Designing a minibinder against long neurotoxin homolog Pa ID

The target was long neurotoxin homolog Pa ID, from Pseudechis australis.

Target sequence: LTCYKGRDRSSETCRSEQELCCTKTWCDQWCQDRGPRLEMGCTATCPRRMPGLDFTCCTTDNCNPVPT

Starting binder: GPPPPSGILTVADVRTYLEILYDILERLSIKNISEAQYKEVEKLYNSFNALISKVDAAGGRLDDQETANEFEDVLRELEKIANQ

A model of the two together, with the target as the first chain:
């Protein structure tokens, strides 16, 4: 599996246990004015959403970021 | 970290507190926390945003020791949940 990593379209091959591409999104109170911040990467399991911190995962090469 | 010496809160202080907040939230995102713990995290997050709104309403500089203490208290409670 290959995923985009970081905040740009740098693509990397994941480790074998990392079967998901992930998008991490921060949406604080300034999100409406400045837009959400995002970071991409590989993951073994999709992290749980927290208040102000969203995770979306996908399963195909370079499928991140996932639109919300 | 310790409260600001004078109780003055600036945009830079809020940015530092936000970095700490999101570090804690990211650590929680990979833990197996209960629904009761999740609801407490949500309550603390909402309190944190209300404190940011106070600084924004003051024009990005707020001289209020109580608000500075509340930022620290919210982050301390979140850290306790993350360390369970």
């Amino acid at each position: 599996l290959t995923c985009y990593k970081g905040r740009d379209r740098s693509s990397e091959t994941c480790r074998s246990e990392q079967e998901l591409c992930c998008t991490k999104t921060w949406c604080d109170q300034w999100c409406q004015d400045r837009g959400p911040r995002l970071e991409m990467g590989c993951t073994a399991t999709c992290p749980r959403r927290m208040p102000g911190l969203d995770f979306t995962c996908c399963t195909t090469d370079n499928c991140n970021p996932v639109p919300t | 970290g310790p409260p600001p010496p004078s109780g003055i809160l600036t945009v830079a202080d809020v940015r530092t507190y936000l970095e700490i907040l999101y570090d804690i939230l990211e650590r929680l995102s990979i833990k197996n926390i209960s629904e009761a713990q999740y609801k407490e995290v949500e309550k603390l997050y909402n309190s944190f945003n209300a404190l940011i709104s106070k600084v924004d309403a003051a024009g990005g500089r707020l001289d209020d020791q109580e608000t500075a203490n509340e930022f620290e208290d919210v982050l301390r409670e979140l850290e306790k949940i993350a360390n369970q």

Every structure and binding outcome here was computed, and none was measured.

1. Y22N replaced a tyrosine in the binder's first helix that lay against target W26, D28 and G52. The predicted effect on affinity was detrimental, so the starting sequence remained the working design. Asparagine kept only the W26 contact, and was probably too small to cover this surface.

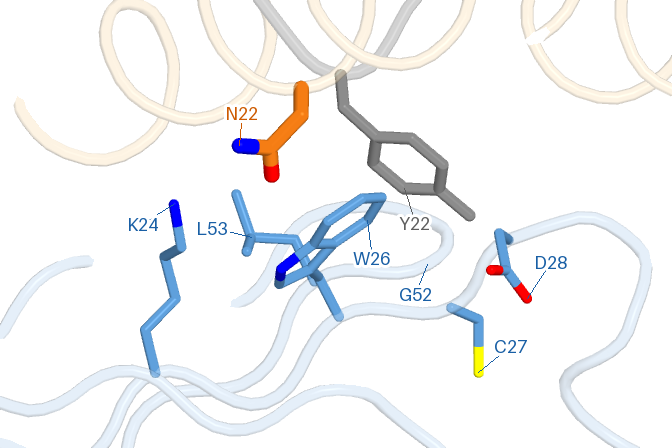
Y22N, with the old side chain gray, the new one orange, and target residues including W26, D28 and G52 blue. These views use one predicted model apiece and draw its polar contacts as dashes; the description keeps to bonds found in a majority of the models.

2. Y45F, in the second helix, changed a tyrosine that hydrogen-bonded to the target's C27 backbone and rested on P51 and G52. The modelled grip tightened, and this became the working design. Phenylalanine kept P51 and G52 and added D28, while binder N49 gained a hydrogen bond to the target's Q29 backbone. The site apparently suited a plain hydrophobic ring.

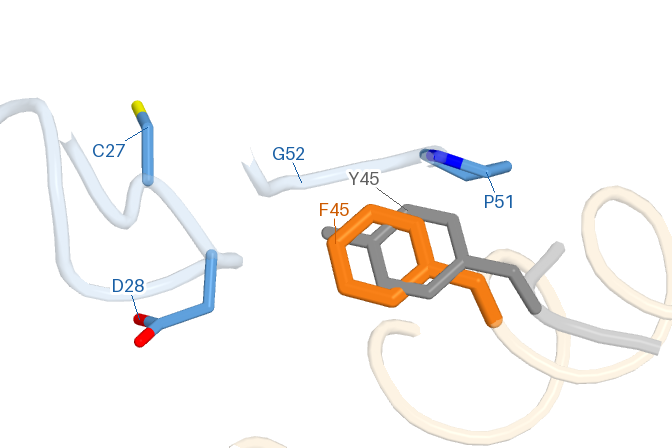
Y45F beside target C27, D28, P51 and G52.

3. E26D shortened a first-helix glutamate that leaned on target K24 and formed a salt bridge with it. Against the working design, predicted binding fell, and the mutation was dropped. Aspartate kept the bridge but lost the packing, perhaps because it held its charge closer to the helix.

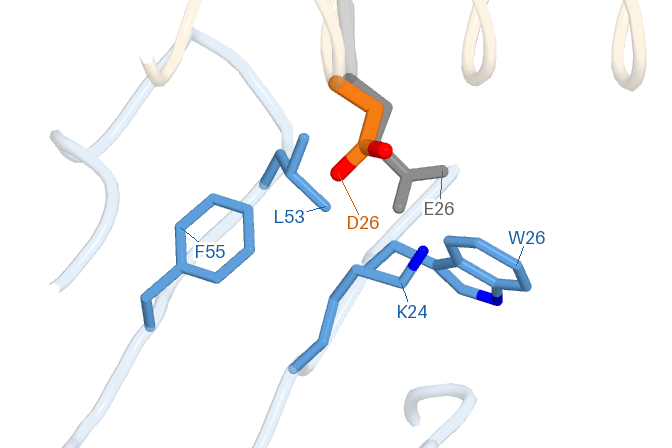
E26D near target K24, W26, L53 and F55.

4. Y22H swapped the ring that touched target W26 and hydrogen-bonded to D28. No effect on affinity was expected, and tyrosine stayed. Histidine still met W26 but bonded to target K24 and R37, seemingly an even trade of polar partners.

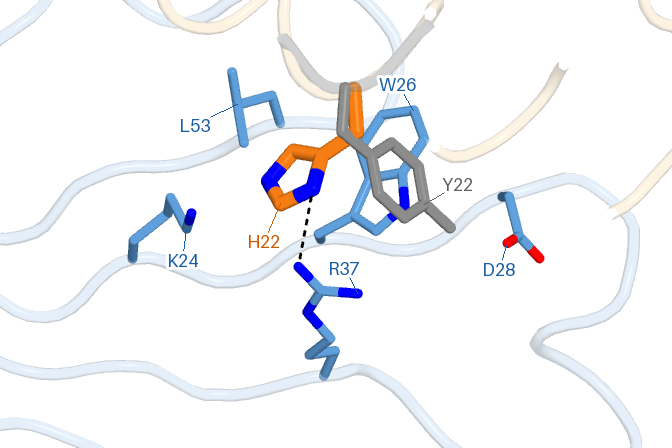
Y22H among target K24, W26, D28 and R37.

5. S29A, Y38F and F45Y came together. S29 had contacted target F55 and the R48 backbone; Y38 had touched R48, M50 and P51; and F45 had covered D28, P51 and G52. The computed grip loosened, and none was kept. Alanine preserved serine's contacts, binder F38 lost R48, and Y45 exchanged D28 for its old C27 bond. Undoing Y45F plausibly contributed, though the other mutations could have too.

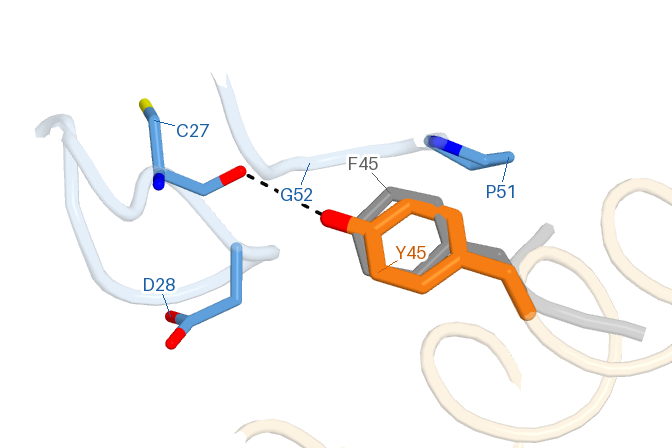
F45Y beside target C27, D28, P51 and G52.

6. Y22R altered the tyrosine on target W26 and D28, while V41I and E42L altered second-helix residues on target P51, with V41 also reaching M50. Predicted binding was about level with the working design, which stayed. Positions 41 and 42 held their contacts. Arginine retained W26 but approached the target's positive R37, so useful packing may have offset some repulsion.

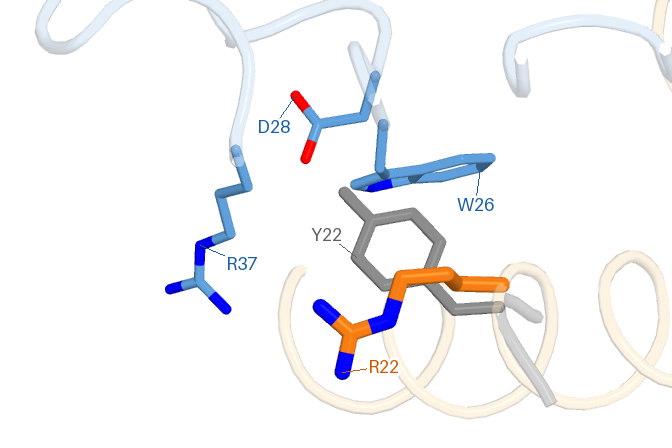
Y22R near target W26, D28 and R37.

7. E19D, E26D and F45Y changed, respectively, a first-helix residue with no steady contact, the partner of target K24, and the ring on target D28, P51 and G52. The computed effect was detrimental, and all were discarded. Binder D19 gained a salt bridge to target R37, but D26 lost its K24 packing and Y45 left D28. Both had already fared worse in single comparisons, which likely explained the result.

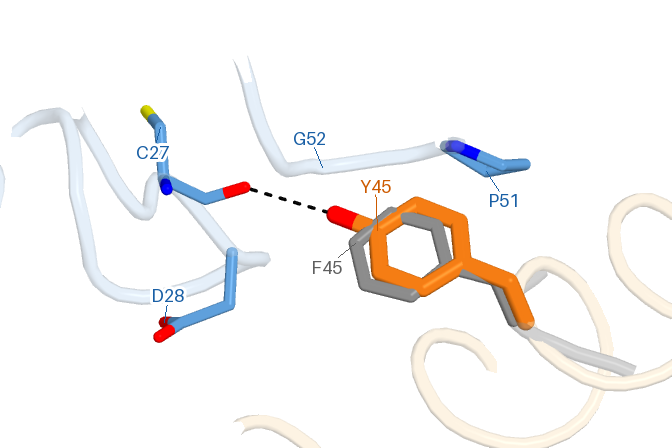
F45Y with target C27, D28, P51 and G52.

8. N49K replaced a second-helix asparagine that nestled against target Q29 and bonded to its backbone. The variant's predicted hold was looser, so asparagine stayed. Lysine found no lasting partner, suggesting that a compact amide fitted this backbone better than a long, flexible chain.

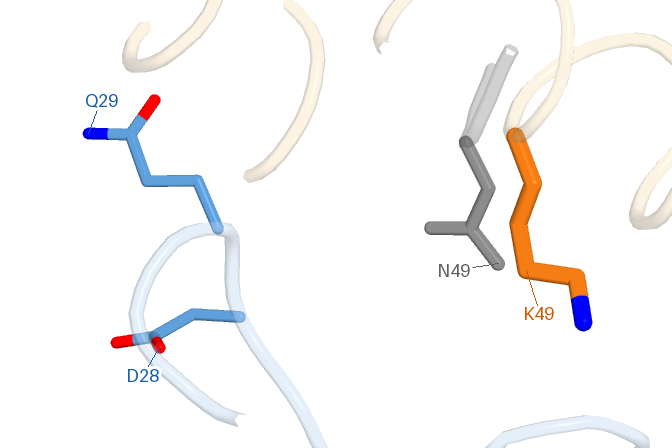
N49K near target D28 and Q29.

9. V11I enlarged a first-helix valine touching target W30. Compared with the working design, modelled binding diminished, and valine was retained. Isoleucine still touched W30. Packing on target K24 and P47 disappeared farther away, but the local contacts offered no clear explanation.

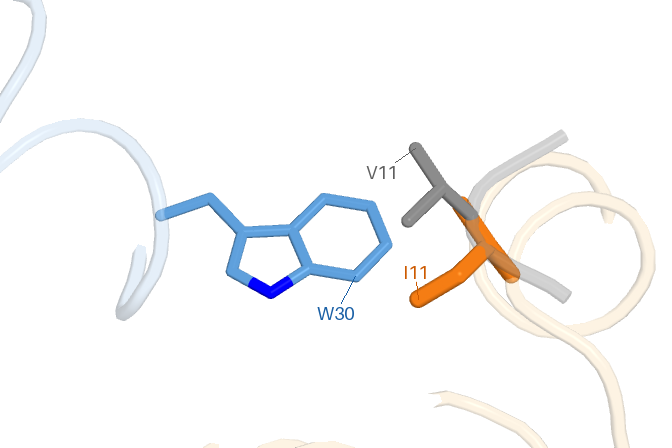
V11I beside target W30.

10. Y22V removed the ring that contacted target W26 and D28. The expected effect on affinity was unfavorable, and the variant was set aside. Valine reached only W26, and binder V11, V14 and L18 came away from target W30. As with asparagine, a short side chain seemed insufficient.

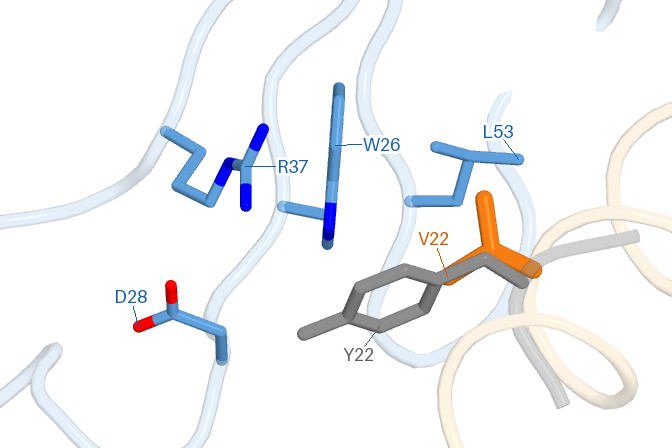
Y22V near target W26, D28 and R37.

11. L18N, I33E and D56V changed a first-helix leucine on target D28 and W30, a loop residue whose backbone bonded to target R48, and a second-helix aspartate bonded to W30. The predicted grip was far looser, and all were rejected. Binder E33 added a salt bridge to R48, but N18 and V56 only grazed the target. Weakened support around W30 was a likely cause, though no mutation was tested alone.

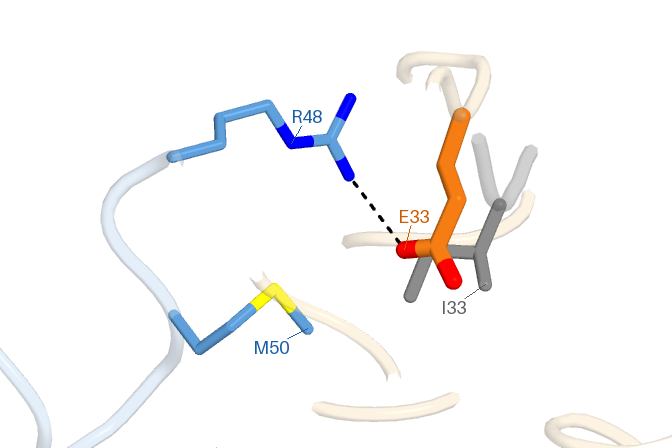
I33E beside target R48 and M50.

12. R15E, Y22H and D56E changed a first-helix arginine that skimmed target W30, the tyrosine on target W26 and D28, and the aspartate bonded to W30. Predicted binding improved, and all three entered the working design. Binder E15 lay against W30 and formed a salt bridge with target R34, H22 bonded to target K24 and R37, and E56 bonded to target Q29 and W30. Since Y22H alone had been neutral, the gain probably involved one or both glutamates.

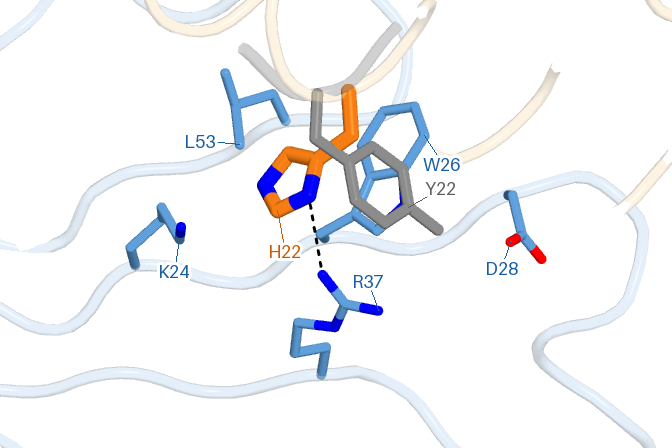
Y22H with target K24, W26, D28 and R37.

13. E26S replaced the glutamate that paired with target K24 but now also sat near the target's negative E39. The modelled effect was beneficial, and serine was carried forward. It hydrogen-bonded to K24, which binder H22 now also pressed against. Unlike the earlier aspartate, serine removed the charge, probably easing repulsion while preserving a polar link.

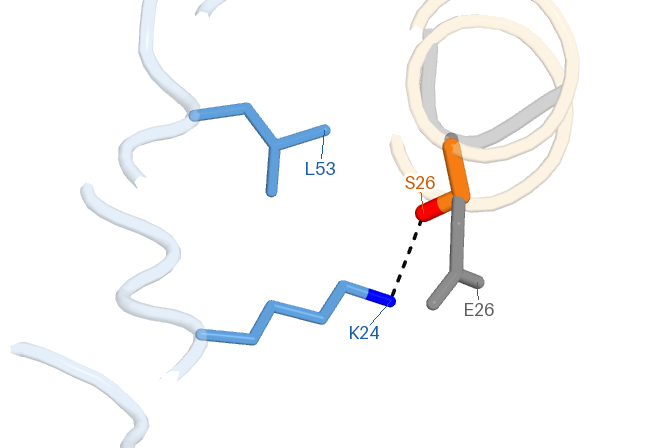
E26S near target K24 and L53.

14. L25W enlarged a first-helix leucine resting on target W26. The computed grip became much looser, so leucine stayed. Tryptophan reached target W26, M50, P51 and L53 and bonded to the P51 backbone, but binder V41 lost P51 and F45 lost G52. Its bulk may have wedged the second helix away.

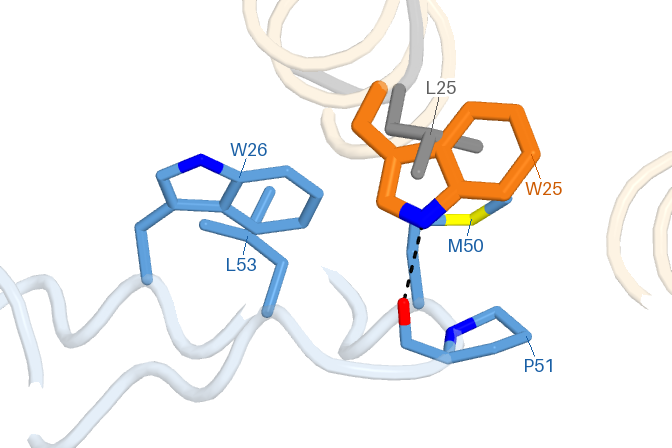
L25W among target W26, M50, P51 and L53.

15. V11I again changed the valine on target W30. Against the current working design, predicted binding was essentially unchanged, and the mutation was not adopted. Isoleucine made the same contact, so its extra carbon appeared to offer no advantage in either background.

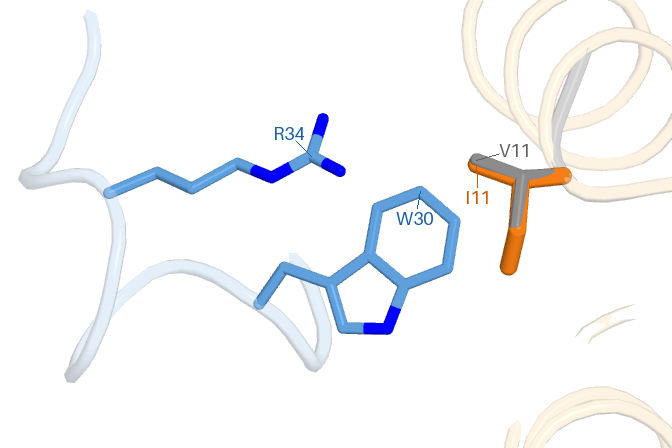
V11I near target W30 and R34.

16. H22D replaced the histidine that bonded to target K24 and R37 and touched K24 and W26. The predicted effect was detrimental, and histidine remained. Aspartate kept W26 and formed a salt bridge with K24, but both it and binder E19 lost R37. Charge apparently could not compensate for shorter reach.

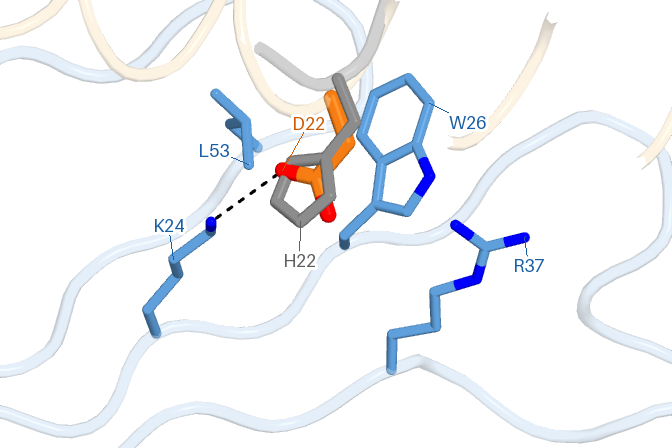
H22D among target K24, W26 and R37.

The best design overall was variant 13, carrying R15E, Y22H, E26S, Y45F and D56E. It was predicted to bind far better than the start, with a confidently modelled interface.

Final binder: GPPPPSGILTVADVETYLEILHDILSRLSIKNISEAQYKEVEKLFNSFNALISKVEAAGGRLDDQETANEFEDVLRELEKIANQ

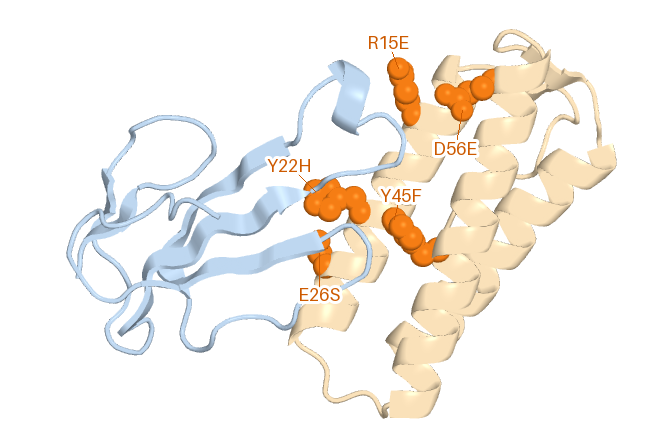
The final complex, with the target pale blue, the binder pale orange, and side chains that differ from the start as orange spheres.

The predictions favored hydrophobic cover for the target's tryptophans: binder V11, V14, L18 and I52 around W30, and L21 and L25 on W26. Binder L28, I30, I33, Y38, V41 and F45 lined the target's P47 to G52 loop, with phenylalanine preferred over tyrosine at 45. The backbones of binder S29 and I33 held target R48.

Around that packing, the favored design placed glutamates at binder positions 15 and 19 opposite target R34 and R37, and hydrogen-bonding side chains at 49, 53 and 56 near target Q29. Binder position 22 did best with a ring or long side chain against target W26, and position 26 with a small, neutral partner for target K24.

The predictions argued against short residues at binder position 22, aspartate at 26, lysine at 49, tryptophan at 25, extra bulk at 11 and, less certainly, stripping contacts from target W30.